Design review of a minibinder against glutaredoxin

The target is glutaredoxin from Erythrobacteraceae.

Target sequence: MSKPVRTYRMVDLDESLARIEFAITVYTVPHCGKCDRVVSHLAETDLGLSFHLFRCLMDKRDAGQMFKKLGSLDLPIVSLHANGKLVHISPYGEGHKLFQALELIQKERVADFT

Starting binder sequence: LSRREALEELIERAKELFRQGDSLGFVDAVVEFLIEEMPELSTLRVHQVASKALKAFQNAKGVEELERKMLRIFNNA

The two are predicted to dock like this:
């Protein structure tokens, strides 16, 4: 069963993330097949923690803002927020980095309990 | 200005930004050009062309190489 995906415009995203303990966001544009496949893959994958999955739907002017945030225009881009704070952001083509960031969060939670 | 004249202006601005190393200014200039001069392009195409242009900007050895790559990119956009 796939996770629900909430879709936001870039301007609304930060407010929506503020209430969420763990959030993964995929930054996409309309009609991007690779973007759609990444969203579907993440929605269907068990990530070990309870994560909310968001899709940011970008317009033409958002390309500059995304470059400013990341230094890349390679779609799709993925981010990880914890309690509204950015923990990780990278192009999904470097997808091992997202999973490494998730592993670190999981290790830190286990260590806090021990 | 005609689209050709606007592209020539973009390339001259790009050379200046290249000499300054201002890649954010370059991306902003490219996106604005695409929105204003090529409104028919989809959002995906705008992002794709901007990405190609940025790679050309980052990898060019000098302004002559940058100009050649930009002409190729924008004439095929």
């Amino acid at each position: 069963m796939s996770k629900p995906v909430r879709t936001y415009r870039m301007v609304d995203l930060d407010e929506s993330l503020a209430r969420i303990e763990f959030a993964i966001t995929v930054y996409t544009v309309p009609h991007c097949g690779k973007c759609d496949r990444v969203v579907s893959h993440l929605a269907e994958t068990d990530l070990g923690l309870s994560f909310h999955l968001f899709r940011c739907l970008m317009d033409k002017r958002d390309a500059g803002q995304m470059f400013k945030k990341l230094g890349s225009l390679d779609l799709p881009i993925v981010s990880l927020h914890a309690n509204g704070k950015l923990v990780h952001i990278s192009p999904y083509g470097e997808g091992h980095k997202l999973f490494q960031a998730l592993e670190l969060i999981q290790k830190e939670r286990v260590a806090d309990f021990t | 200005l005609s689209r050709r004249e606007a592209l020539e202006e973009l390339i001259e601005r790009a050379k200046e930004l290249f000499r300054q190393g201002d890649s954010l200014g370059f991306v902003d200039a490219v996106v604005e050009f695409l929105i204003e001069e090529m409104p028919e392009l989809s959002t995906l195409r705008v992002h794709q062309v901007a990405s190609k242009a940025l790679k050309a900007f980052q990898n060019a050895k000098g302004v002559e190489e940058l100009e050649r790559k930009m002409l190729r990119i924008f004439n095929n956009a």

All structures and binding effects described here are computed predictions, not measurements.

1. The first candidate makes the edit H47Q in the binder's third helix. H47 lies against target V29, M58, A63 and L75 and hydrogen-bonds to the D59 backbone. In simulations of the complex, the variant binds far less favorably than the starting design, which remains the running best. Q47 meets target F67, L73 and L75 and bonds to the L73 backbone, while binder S23, L24 and V27 all lose F67. A flexible polar amide probably fills this largely hydrophobic pocket less well than a ring.

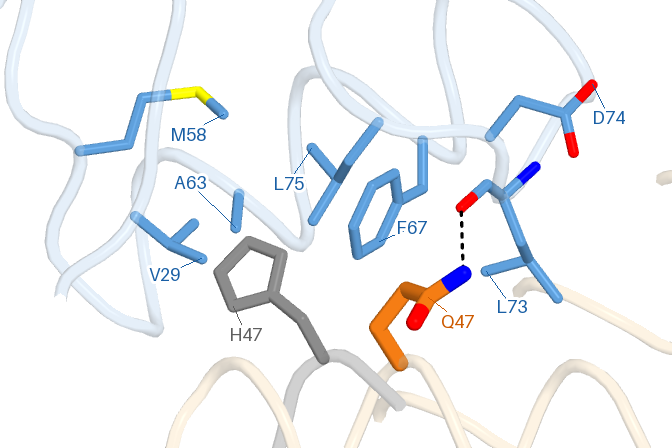
H47Q, with the old side chain in gray, the new in orange, and target residues including V29, M58, F67 and L73 in blue. Each close-up shows one of several predicted models, with close polar atoms joined by dashes; the description keeps to bonds found in a majority of the models.

2. This candidate pairs D28N with K61R. Binder D28, in helix 2, grazes target G64, and binder K61 sits in a loop with no lasting target contact. The variant is predicted to engage the target more strongly than the running best, and both edits are carried forward. Neither new residue adds a contact, but binder L24 gains target G64 and S51 gains L73. A small shift in seating may be responsible, though neither edit can be credited alone.

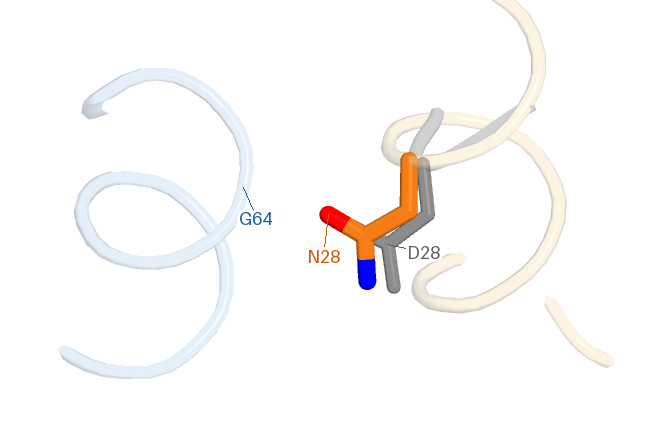
D28N beside target G64.

3. V46A shortens a helix 3 side chain that rests on target K60. If this edit goes ahead, the running best is expected to be by far the better binder, so V46 stays. The variant has no reliable modelled pose. Valine may support the hydrocarbon stem of K60 in a way that alanine is too small to do.

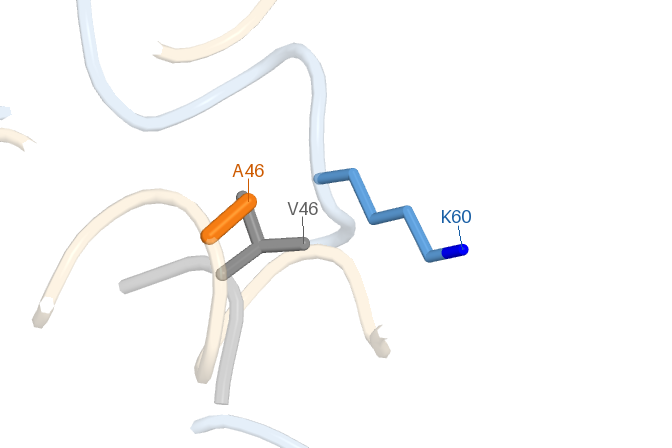
V46A near target K60, with the variant laid onto the earlier pose.

4. L44M alters a helix 3 residue that touches target V29 and C32. In simulations, the variant binds about as favorably as the running best, and the edit is not kept. M44 holds the same partners, although binder S51 loses its packing against target L73. Methionine seems an adequate substitute because it is similarly sized and hydrophobic.

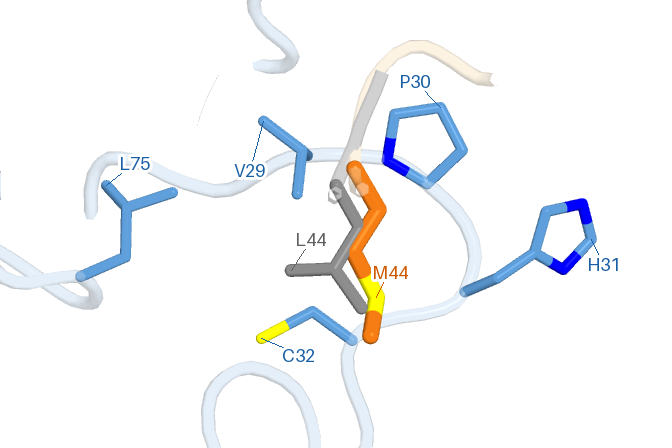
L44M with target V29, P30, H31, C32 and L75.

5. S51E replaces a helix 3 serine that lies against target L73 and hydrogen-bonds to D74. The variant is predicted to engage the target much less strongly than the running best and is dropped. It cannot be placed with confidence. A plausible cause is that glutamate removes a hydrogen-bond donor and puts a longer, negatively charged side chain beside the acidic D74.

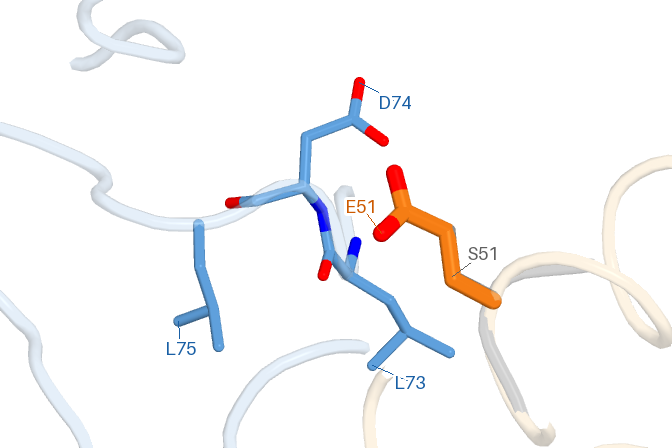
S51E near target L73, D74 and L75, with the variant laid onto the earlier pose.

6. V27W enlarges a helix 2 residue in contact with target F67 and L73. With this edit, the running best is expected to remain much the better binder, and valine is retained. No dependable pose emerges. Tryptophan is probably too bulky for the space between the helix and the target.

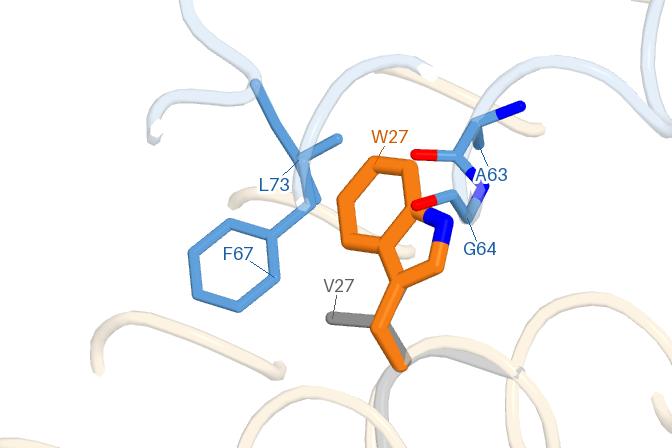
V27W among target A63, G64, F67 and L73, with the variant laid onto the earlier pose.

7. L44W returns to the binder leucine that covers target V29 and C32. The simulated variant binds far less favorably than the running best and is set aside. W44 leaves both partners and only brushes target S40 and E44, while binder S51 loses L73. Since methionine is tolerated, the likely problem is the size and rigidity of the indole ring.

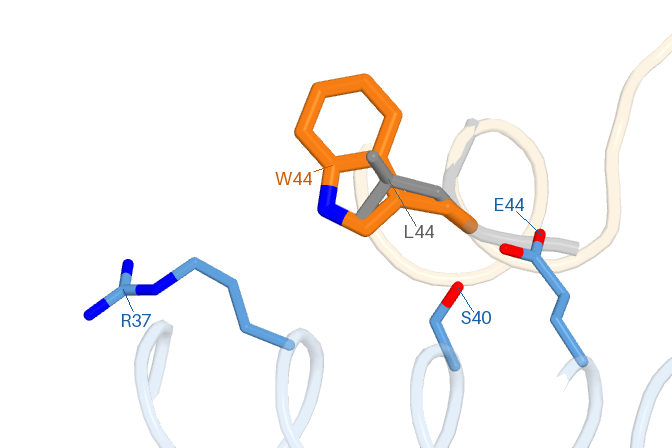
L44W with target R37, S40 and E44, with the old binder laid onto the new pose.

8. I35L and Q58N come together. Binder I35, in helix 2, leans on target K60 and R61, while Q58, in helix 3, just reaches target F67. The variant is computed to engage the target far less strongly than the running best, and neither edit is kept. There is no trustworthy pose to explain this. Altered branching at position 35 is a reasonable suspect, but the two effects cannot be separated.

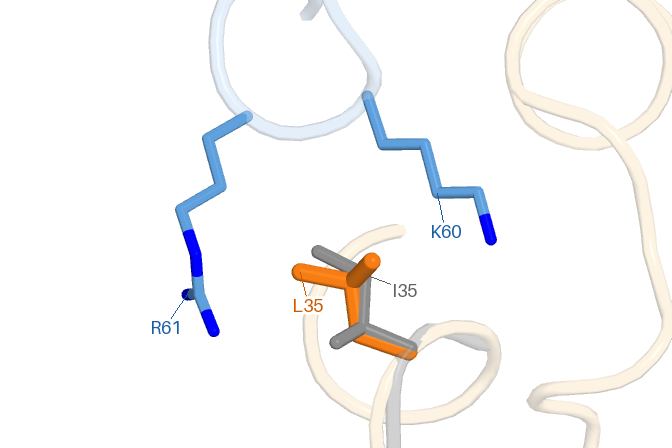
I35L beside target K60 and R61, with the variant laid onto the earlier pose.

9. H47F revisits the binder histidine that sits among target V29, M58, A63 and L75 and bonds to the D59 backbone. If H47F goes ahead, the running best is predicted to be outperformed, so this candidate takes its place. F47 gives up the hydrogen bond, keeps the other partners and adds target M66 and L73. Taken with H47Q, this suggests that the pocket rewards a hydrophobic ring more than hydrogen bonding.

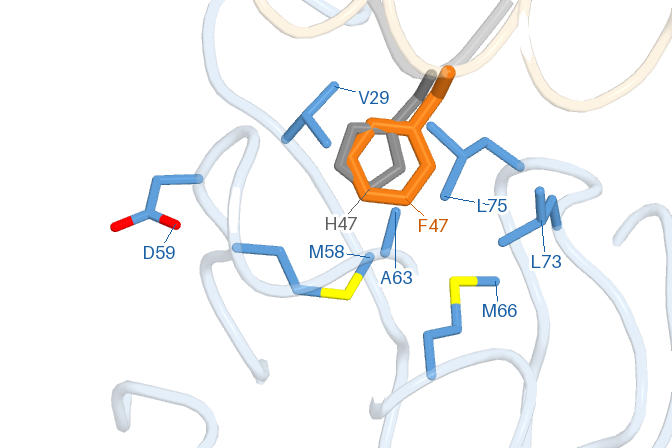
H47F among target V29, M58, D59, A63, M66, L73 and L75.

10. S23A removes the hydroxyl from a helix 2 residue that touches target F67. In the modelled complex, the variant binds about as favorably as the running best, which is unchanged. A23 still meets F67, so the hydroxyl appears to contribute little.

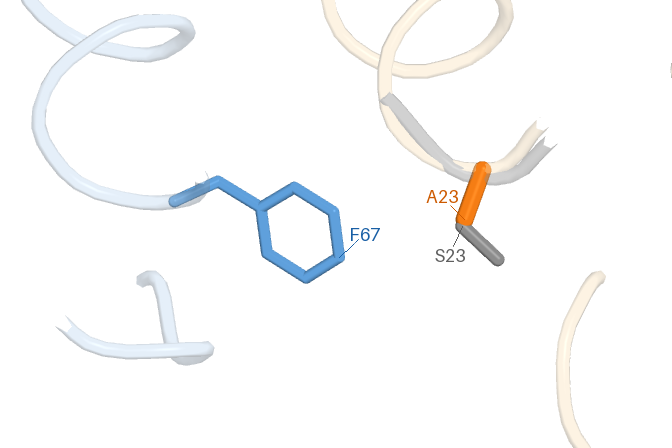
S23A beside target F67.

11. Q58R puts a positive charge on helix 3, where glutamine skims target F67. The variant is predicted to engage the target about as strongly as the running best and is not adopted. R58 forms a hydrogen bond to the backbone of target G71. Competition from water and the cost of ordering a long side chain may cancel its value.

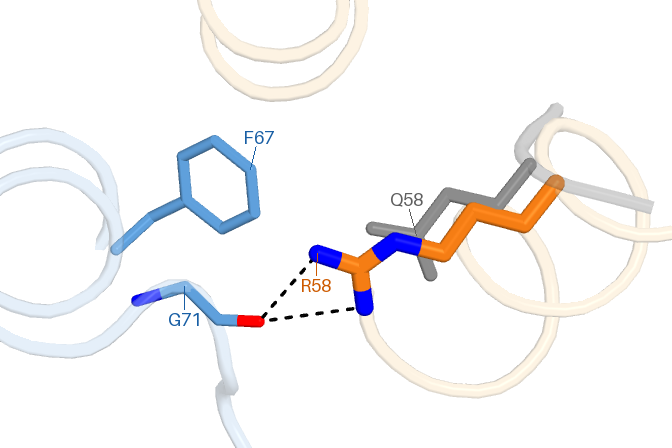
Q58R with target F67 and G71.

12. T43P and Q48E both fall in helix 3. Binder T43 nestles against target V29, P30, D59 and K60, whereas Q48 has no stable partner on the target. If the pair goes ahead, the running best is expected to be the better binder by a wide margin, so both edits are discarded. The variant's pose is uncertain. Proline could disturb the backbone at a closely packed spot, but the added negative charge may also matter.

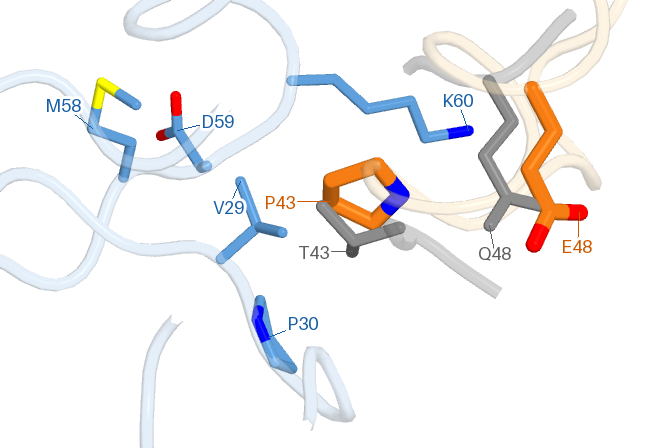
T43P and Q48E with target V29, P30, D59 and K60, with the variant laid onto the earlier pose.

13. This candidate combines A50L, S51T and K55H in helix 3. A50 lightly contacts target L73, S51 hydrogen-bonds to target D74, and K55 forms a salt bridge with that same aspartate. In simulations, the variant binds about as favorably as the running best, and none of the edits is kept. L50 now rests on L73 and T51 bonds to its backbone, but both links to D74 disappear. Binder V27 gains target A63, while F47 loses M66 and L54 loses L73. The gains and losses may roughly balance.

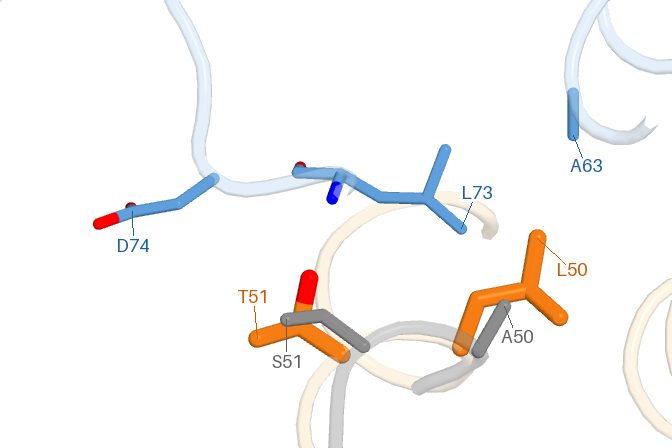
S51T and A50L with target A63, L73 and D74.

14. L24F, T43D and L44T are made together. Binder L24, in helix 2, touches target G64, F67 and K68; T43 meets V29, P30, D59 and K60; and L44 covers V29 and C32. The variant is predicted to engage the target far less strongly than the running best and is rejected. F24 and D43 keep those partners, and D43 bonds to the K60 backbone, but its charge lies close to the acidic D59. T44 makes only glancing contacts, binder P39 loses its backbone hydrogen bond to K60, and F47 loses M66. Charge repulsion and thinner hydrophobic packing are both plausible causes.

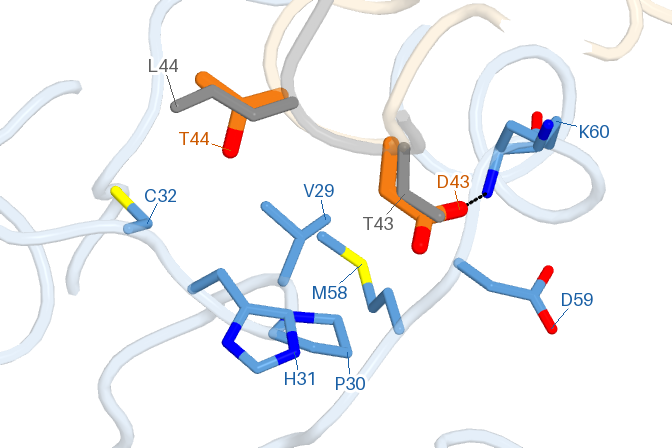
T43D and L44T with target V29, P30, C32, D59 and K60.

15. I35V trims the helix 2 isoleucine lying against target K60 and R61. If it goes ahead, the running best is expected to be roughly matched, and I35 stays. V35 keeps K60 but not R61, and binder F47 loses target L73. Valine shares isoleucine's branching next to the backbone, which may be why it is tolerated.

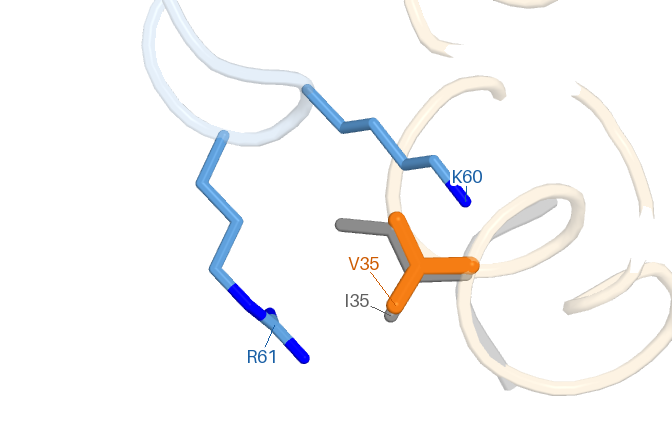
I35V beside target K60 and R61.

16. This candidate carries N28Q, L41K and L54K. Binder N28 grazes target G64, the loop residue L41 bonds through its backbone to K60, and L54 in helix 3 contacts F67 and L73. The modelled variant binds about as favorably as the running best and is not carried forward. Q28 and K41 preserve the old contacts, while K54 retains only F67. Binder V31 gains target A63, but L24 loses G64 and V27 loses L73. Lysine's long hydrocarbon stem may partly stand in for leucine.

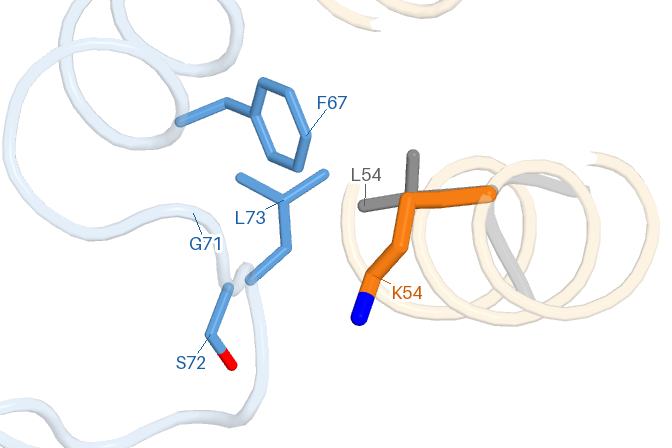
L54K with target F67, G71, S72 and L73.

17. L41D and T43W change the binder loop residue whose backbone bonds to target K60 and the threonine set against V29, P30, D59 and K60. The variant is computed to engage the target much less strongly than the running best, so both edits are dropped. W43 keeps the threonine's partners, but D41 loses the backbone bond and only brushes target H31. Binder V27 and L54 lose L73, and F47 loses M66. These distant losses suggest that the binder shifts as a whole, which either edit could cause.

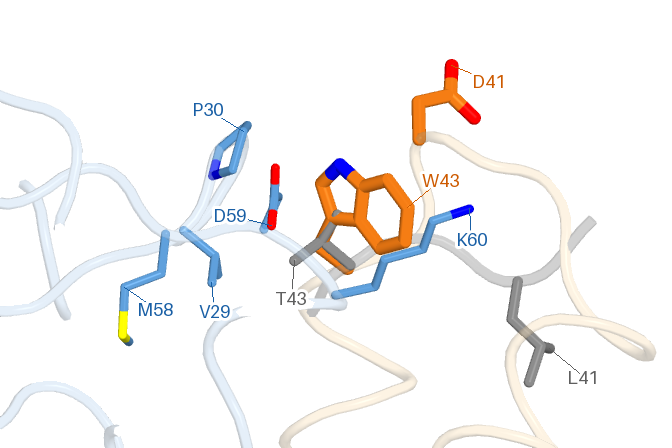
T43W and L41D with target V29, P30, M58, D59 and K60.

18. A6K, L54F and Q58R are combined. Binder A6, in helix 1, has no persistent target contact, L54 lies against target F67 and L73, and Q58 skims F67. If these edits go ahead, the running best is predicted to be outperformed, and all three are kept. F54 contacts F67 but not L73, and neither K6 nor R58 holds a target contact. Binder V31 gains target A63, while L24 loses G64 and V27 loses L73. Aromatic packing between F54 and F67 is a plausible reason, since Q58R alone changes little, but no candidate isolates L54F or A6K.

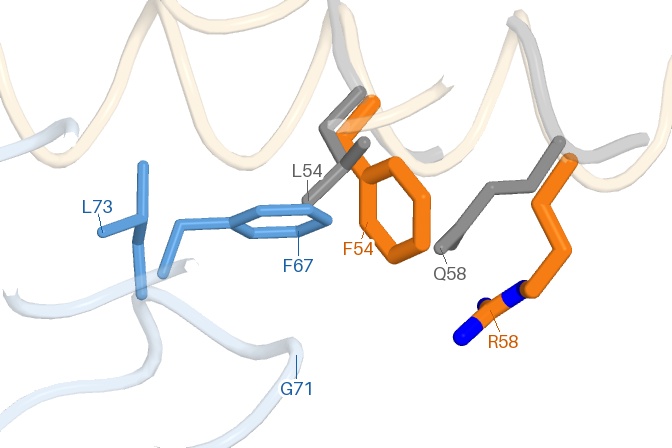
L54F and Q58R with target F67, G71 and L73.

The best design overall is candidate 18, which carries A6K, D28N, H47F, L54F, Q58R and K61R. It is predicted to bind far better than the starting design, and its interface is modelled with confidence.

Final binder sequence: LSRREKLEELIERAKELFRQGDSLGFVNAVVEFLIEEMPELSTLRVFQVASKAFKAFRNARGVEELERKMLRIFNNA

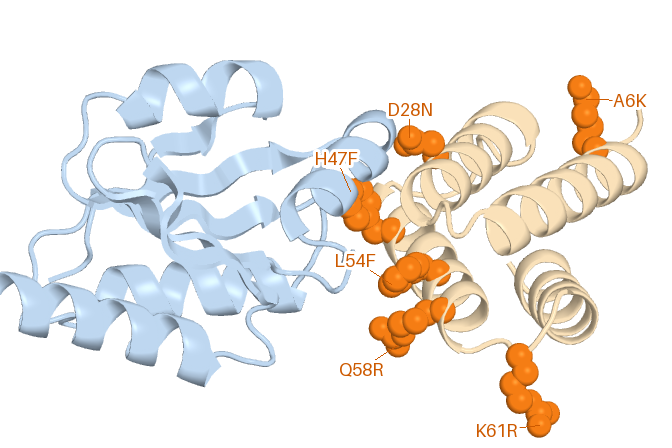
The final complex, with the target in pale blue, the binder in pale orange and side chains that differ from the start as orange spheres.

Against this target, the predictions favor closely fitted hydrophobic side chains on binder helices 2 and 3. The clearest preference is for phenylalanine at position 47, in the pocket lined by target V29, M58, A63, L73 and L75. Around target F67, the favored design has a small residue at 23, leucine at 24, compact valine at 27 and phenylalanine at 54, the last supported only as part of a group of edits. A medium-sized hydrophobic residue at 44, leucine or methionine, suits target V29 and C32.

Around target K60, the predictions favor keeping isoleucine or valine at binder position 35, threonine at 43, valine at 46 and the backbone hydrogen bonds from P39 and L41. Binder S51 and K55 complement target D74, although one candidate trades those links for other contacts at no evident predicted cost. The predictions argue against tryptophan at 27 or 44, alanine at 46, glutamine at 47 and glutamate at 51. Proline, aspartate and tryptophan at 43 also call for caution, though each is seen only alongside other edits.